# Tuning a minibinder against a PemK/MazF family toxin

The target is a bacterial PemK/MazF family toxin from a type II toxin-antitoxin system: MGNPKPVRSEVWLIDFGIAAKVRPALVVSEPYGDEDRALIGVIPHTTSIRGSQYEIQIDLPFLKRKGAFLLQGFVTVPPPYFVKKLGMLSESQMKLIENGLKDWLRL

The starting design is an 87-residue helical minibinder: NSYEKIAKENLKYYKTPEEKRLFRNFIAFLSEFEKMKKSGASKEELEAFFKKFLEGVKEEQITLVAEFIADEAPDDSARFLARVLAQ

Backbone model:
């Protein structure tokens, strides 16, 4: 009954608390250590596509609905918010997310 | 019935007969679940109803049920169902 231990590149169903939404989201942060806050950075998945440059569409076998990872939805959440692991992105798919984050945040 | 309309419109996303059957079964479950909520069913009764649905779901299909919850359930019901699923 311990807390889940999400790993970078995993997609999880997440309960976003006060937002009252349950959505798939991609883990993009590094593991935290003992001196860090227990917070995990995630990018939510949405099926409400607007055509934004910050909507990254990735075809995944475990997300049947067409959608996109919304970079602008980035948020940190604590481990108890993680409900169920759905799958993982490949290295090349993670690069698309990483490049989008670099563009959005001018890194 | 809005859930029958949802089933007709969204079934196209699921390719195999087994996936389609699970989706239809989930929509039928969700329709009854929402009726039970309106009729004042307790949280214990609602949880038991969902656990009964889950008895018919294979382990490898649980991630698909998670997607159904996120995509089809009203937000308050989705939170409740997701928490039961995580148990």

The site has three main parts. A target loop presents the positively charged Lys64 and Arg65, which the binder surrounds with acidic side chains and tyrosines. Target strands supply nonpolar surface at Val22, Val83 and Leu86, with Lys84 alongside. Finally, the target's acidic Asp15 faces arginines on binder helix 5.

All structures and outcomes here come from computational predictions of the interface, not from measurements. Each trial makes replacements in the reference, meaning the best design so far, and is compared with it.

## Trial 1: N10S and A82S

For the N10S, A82S variant, predicted binding shows a loss relative to the reference. Binder Asn10 originally rests against target Arg65, and binder Ala82 against target Val22 and Val83. Serine may suit those valines poorly, but the variant cannot be placed reliably, and the two effects are not separated.

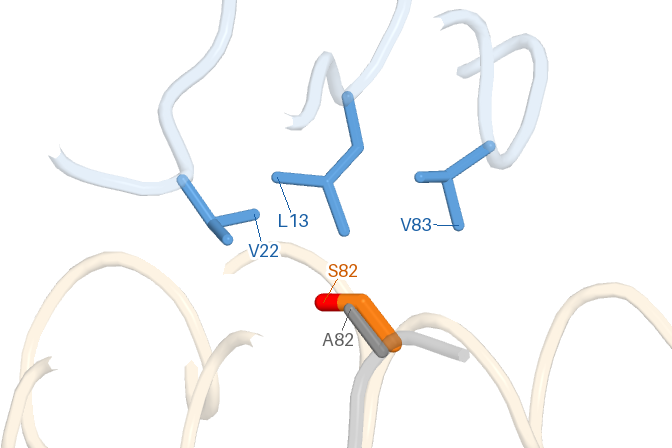
A82S beside target Leu13, Val22 and Val83, with the old side chain gray, the new one orange and target residues blue. Here and below, any dashes link polar atoms that lie close in one sampled model; the description keeps to bonds found in a majority of the models.

## Trial 2: R79D

Should R79D be adopted, the target is expected to be held more weakly. Binder Arg79 lies against target Gly17 and forms a salt bridge, a pairing of opposite charges, with target Asp15. Aspartate would probably repel that partner, although no dependable complex emerges to show it.

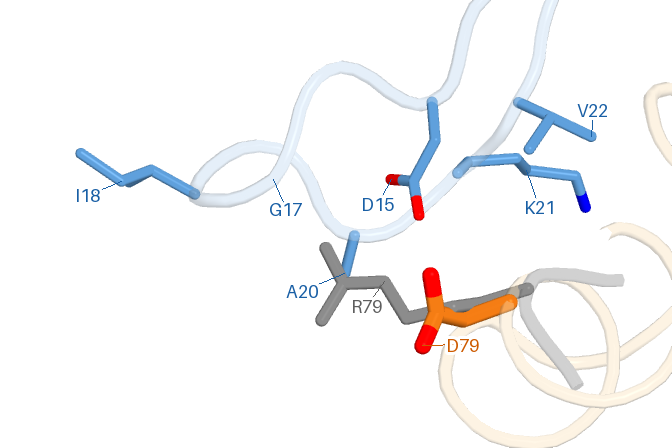
R79D near target Asp15, Gly17 and Val22.

## Trial 3: Y14K

The Y14K form is predicted to grip the target less tightly. Binder Tyr14 leans on target Lys64 and hydrogen-bonds to target Arg65. The lysine's position is uncertain, but it plausibly brings an unwelcome positive charge to this basic loop.

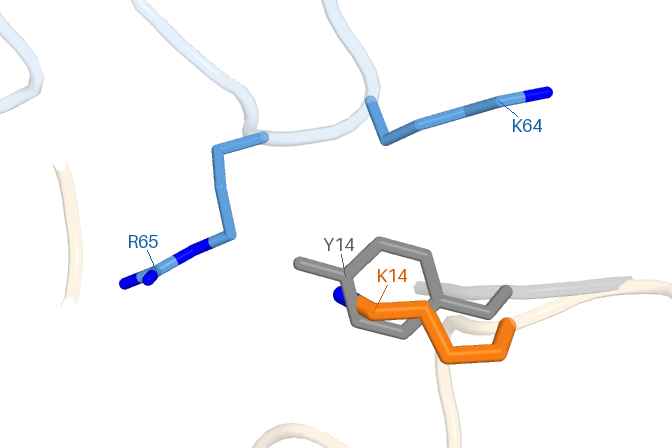
Y14K beside target Lys64 and Arg65.

## Trial 4: A70D and E72N

With A70D and E72N, the computed result is a large loss in binding. Binder Ala70 grazes target Leu13, Val22, Arg23 and Pro24, while binder Glu72 makes a salt bridge with target Arg65. The variant has no reliable placement. Putting a charge against mostly nonpolar surface could hurt, as could neutralizing the glutamate.

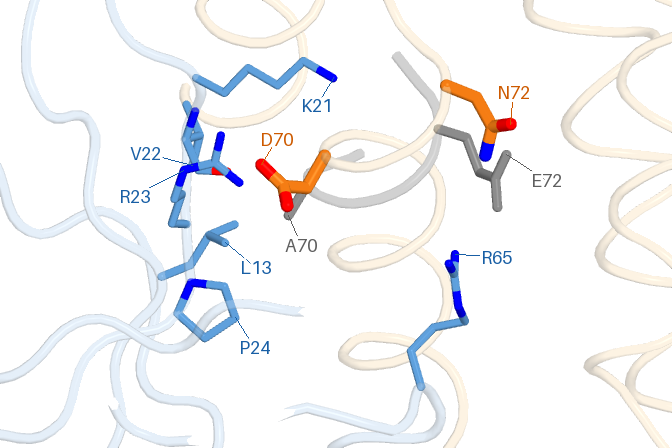
A70D and E72N with target Leu13, Val22, Pro24 and Arg65.

## Trial 5: K8S and A82V

Adopting K8S and A82V is predicted to weaken the hold. Binder Lys8 has no lasting target contact, whereas binder Ala82 meets target Val22 and Val83. Branched valine may crowd that spot or suit the helix less well, but the complex is uncertain and K8S may contribute.

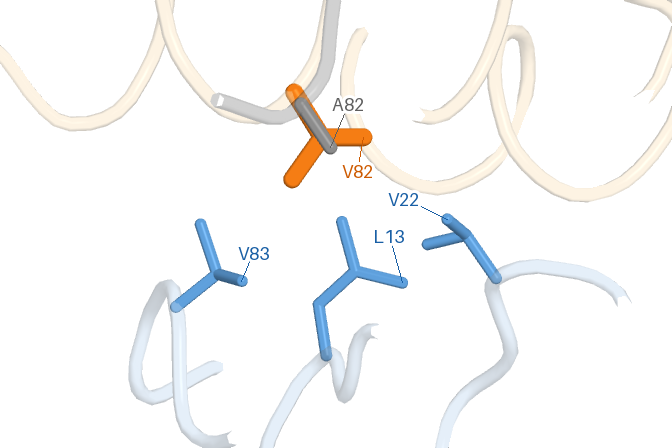
A82V beside target Leu13, Val22 and Val83.

## Trial 6: R79Y

The R79Y form has a looser modelled grip than the reference. Tyrosine offers bulk but cannot reproduce the salt bridge from binder Arg79 to target Asp15. That loss presumably goes uncompensated, though the ring's contacts cannot be established.

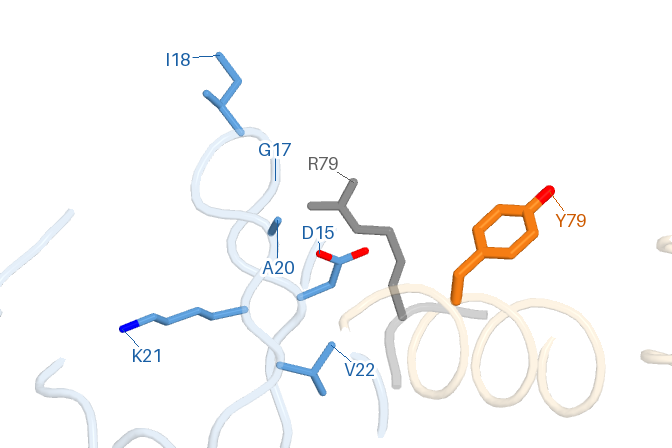
R79Y, laid onto the earlier design's pose, near target Asp15, Gly17 and Val22.

## Trial 7: A70Y

For A70Y, predicted binding falls below the reference. The small binder Ala70 only brushes the target around Val22 and Pro24, which might look like room to fill. Yet the tyrosine variant finds no convincing fit, suggesting that the space cannot take a ring.

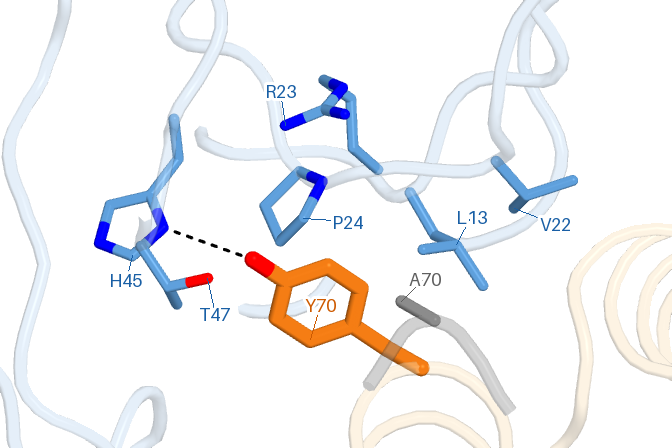
A70Y among target Leu13, Val22, Arg23 and Pro24.

## Trial 8: Y13S and E67W

Should Y13S and E67W be adopted, the expected hold is far weaker. Binder Tyr13 rests on target Arg65. Binder Glu67 lies against target Leu63 and Lys64 and hydrogen-bonds to the backbone of target Lys64 and Arg65. Tryptophan cannot accept such bonds as a carboxylate does, and serine lacks the ring, so either may explain why no clear arrangement emerges.

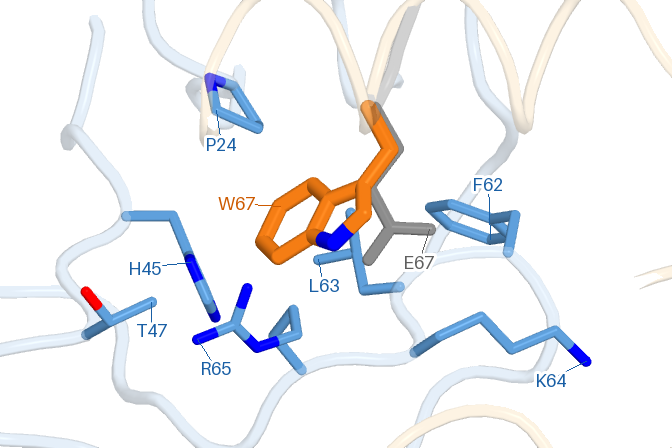
E67W beside target Leu63, Lys64 and Arg65.

## Trial 9: L64Q and R79L

The L64Q, R79L form is predicted to grip far less tightly. Binder Leu64 hardly reaches target Lys64, but may support the binder's own fold. Disturbing it while removing the bridge from binder Arg79 to target Asp15 could compound the damage, though there is no trustworthy complex to check.

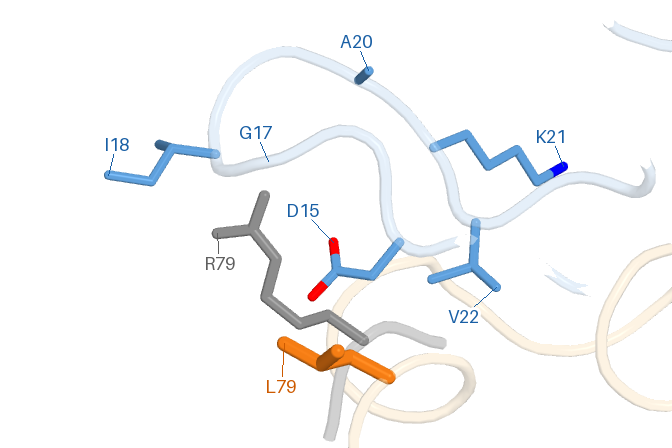
R79L near target Asp15, Gly17 and Val22.

## Trial 10: D71L and R79I

For D71L with R79I, computed binding is about level with the reference. The replaced residues lose their salt bridges to target Arg65 and Asp15. Instead, binder Leu71 touches target Thr47 and Arg65, and binder Ile79 meets target Val22. Elsewhere, binder Leu85 gains contact with target Lys84, while binder Ala82 leaves target Val83.

New packing appears to offset the lost charge pairs, so arginine is not indispensable at position 79. Neither replacement is carried forward.

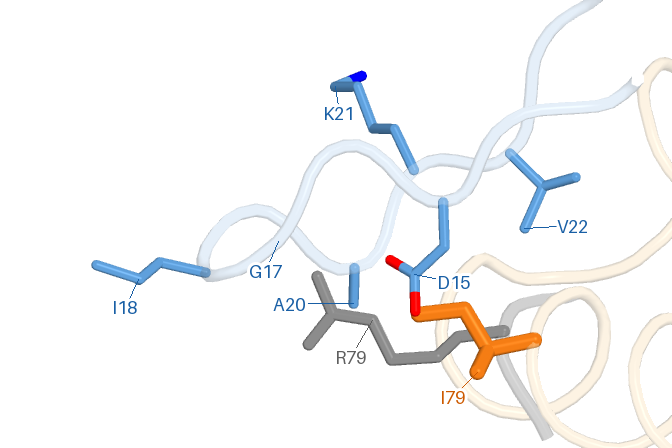
R79I near target Asp15, Gly17 and Val22.

## Trial 11: T63D and E67L

With T63D and E67L, the target is expected to be held more weakly. Binder Thr63 sits against target Leu86, an unpromising neighbor for aspartate. Leucine also lacks the oxygens with which binder Glu67 bonds to the target backbone. Either could matter, and the new contacts are unresolved.

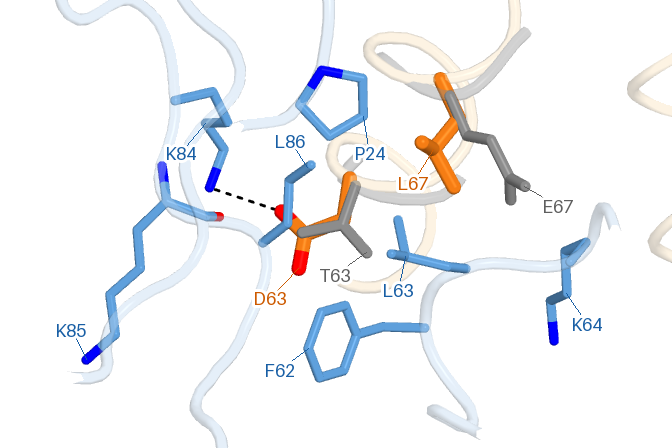
E67L and T63D with target Leu63, Lys64 and Leu86.

## Trial 12: Y14E and E72D

The Y14E, E72D form grips less tightly in the prediction. Acids might seem ideal beside target Lys64 and Arg65, but the binder loses its Tyr14 ring and shortens its Glu72 side chain. The variant docks uncertainly, and one inference is that shape and reach matter alongside charge.

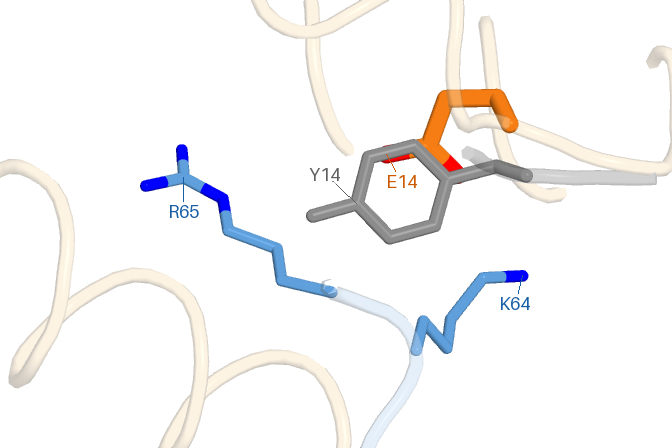
Y14E beside target Lys64 and Arg65.

## Trial 13: E67R and A78Q

For E67R with A78Q, predicted binding drops sharply. Arginine replaces the backbone-binding carboxylate of binder Glu67 with a positive charge beside target Lys64 and Arg65. Glutamine may also crowd target Val22, where binder Ala78 fits. Without a reliable complex, both remain possible causes.

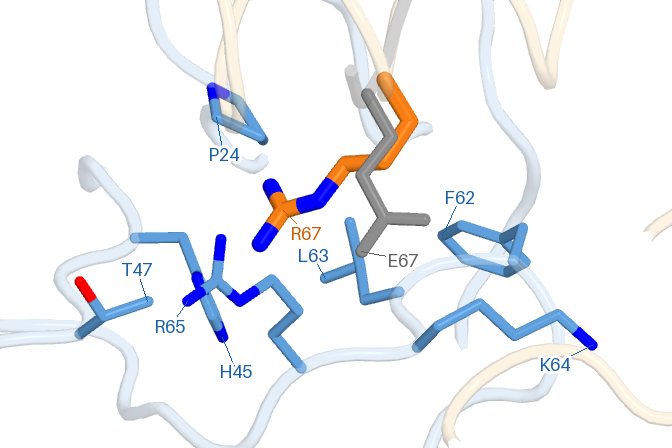
E67R beside target Leu63, Lys64 and Arg65.

## Trial 14: N10S

Should N10S be adopted alone, the modelled hold is weaker. Serine may be too short to preserve the contact of binder Asn10 with target Arg65, though its placement is unclear. Because N10S is harmful by itself, trial 1 cannot count as evidence against A82S.

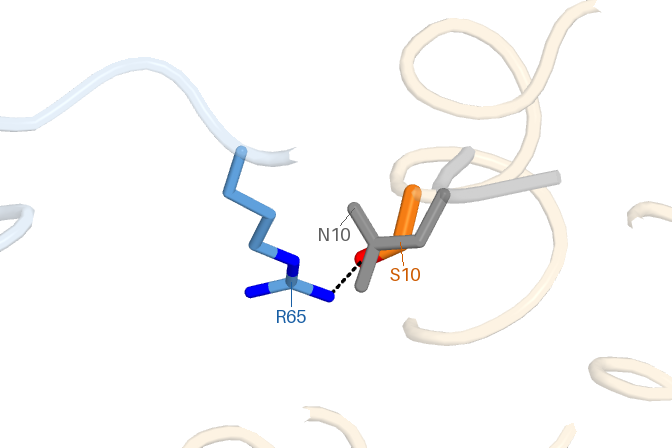
N10S beside target Arg65.

## Trial 15: N10E and R79I

The N10E, R79I form is predicted to grip less tightly. It alters binder contacts with target Arg65 and Asp15, respectively, and yields no dependable arrangement. R79I is tolerated alongside D71L, so either glutamate suits position 10 poorly or isoleucine needs that earlier partner.

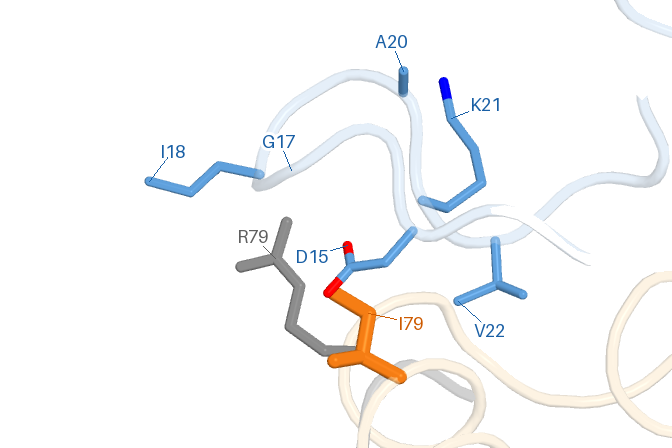
R79I with target Asp15, Ile18 and Val22.

## Trial 16: I62A

For I62A, the computed result is a loss in binding. Binder Ile62 lies against target Lys84, and alanine probably cannot reach it, although the variant's position is uncertain. The starting design is still the reference.

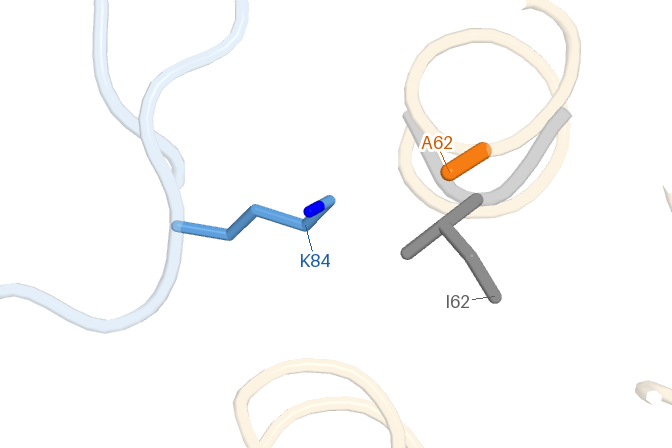
I62A beside target Lys84.

## Trial 17: K58P and D71N

Should K58P and D71N be adopted, the target is expected to be held far more tightly. Binder position 58, in a loop, has no steady target contact before or after. Binder Asn71 still touches target Arg65 but lacks the aspartate's salt bridge, and binder Ile62 draws back from target Lys84.

These contacts do not explain the gain. Proline may stiffen the loop before helix 4, but neither replacement is tested alone. Both are carried into the new reference.

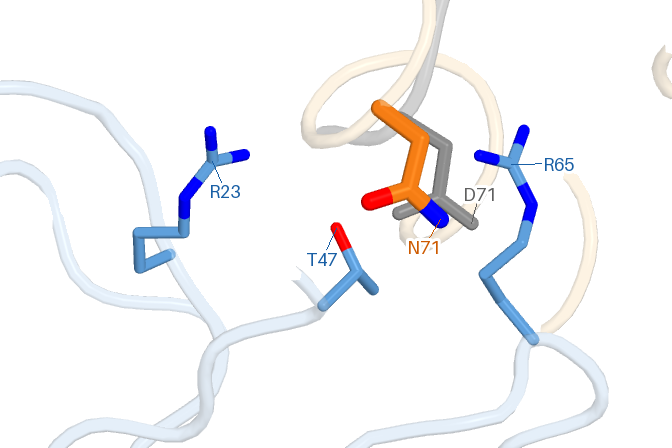
D71N with target Arg23, Thr47 and Arg65.

## Trial 18: I62E

The I62E form is predicted to grip more tightly than the new reference. Binder Ile62 now only skims target Lys84, whereas Glu62 forms a salt bridge with it. Binder Leu85 also gains contact with that lysine, while binder Arg79 and Ala82 lose contact with target Val22 and Val83, respectively. Glutamate seems to supply both reach and complementary charge, neither of which alanine offers. I62E is kept.

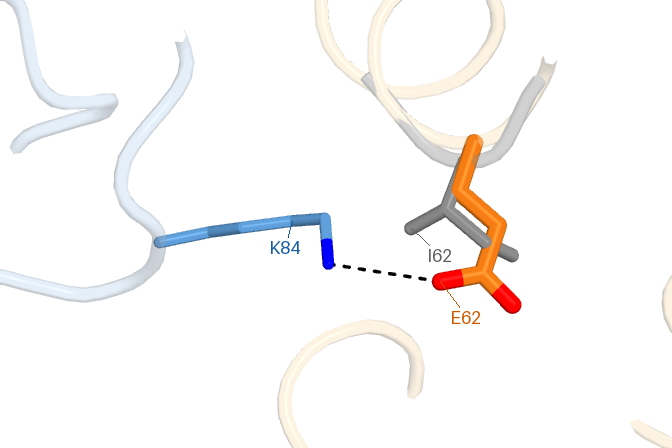
I62E beside target Lys84.

## The resulting design: K58P, I62E and D71N

The best design, predicted to bind far better than the start, carries K58P, I62E and D71N: NSYEKIAKENLKYYKTPEEKRLFRNFIAFLSEFEKMKKSGASKEELEAFFKKFLEGVPEEQETLVAEFIANEAPDDSARFLARVLAQ

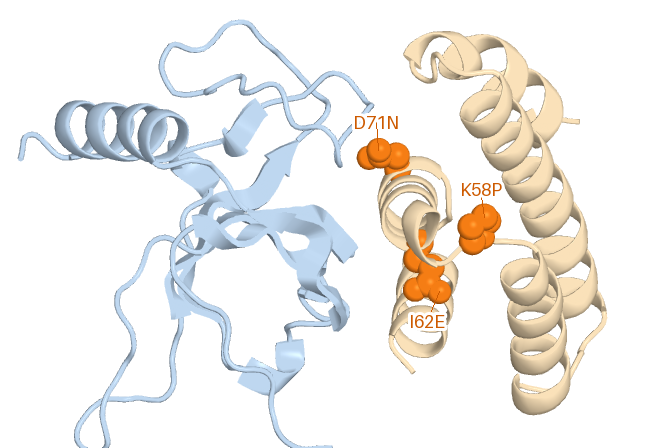
The final complex, with the target pale blue, the binder pale orange and the side chains of K58P, I62E and D71N as orange spheres.

## What this target wants

At the target's Lys64 and Arg65 loop, the predictions favor long acidic side chains and aromatic rings. Binder Glu19 and Glu72 pair with the charges, Glu67 bonds to the backbone, and Tyr13 and Tyr14 provide packing. Not every charge pair is needed, since neutral Asn71 is favored together with Pro58.

Along the strands, they favor binder Glu62 opposite target Lys84, with binder Thr63, Ala78, Leu85 and Ala86 covering the neighboring surface. Binder Arg79 and Arg83 pair with target Asp15, although nonpolar Ile79 combined with Leu71 does about as well in the starting design.

The predictions discourage shrinking binder Asn10 or Ile62, placing lysine at position 14 or a ring at 70, and removing Arg79 without compensating contacts. Every variant lacking binder Glu67 also fares worse, always with a second replacement, so keeping that glutamate is the cautious choice.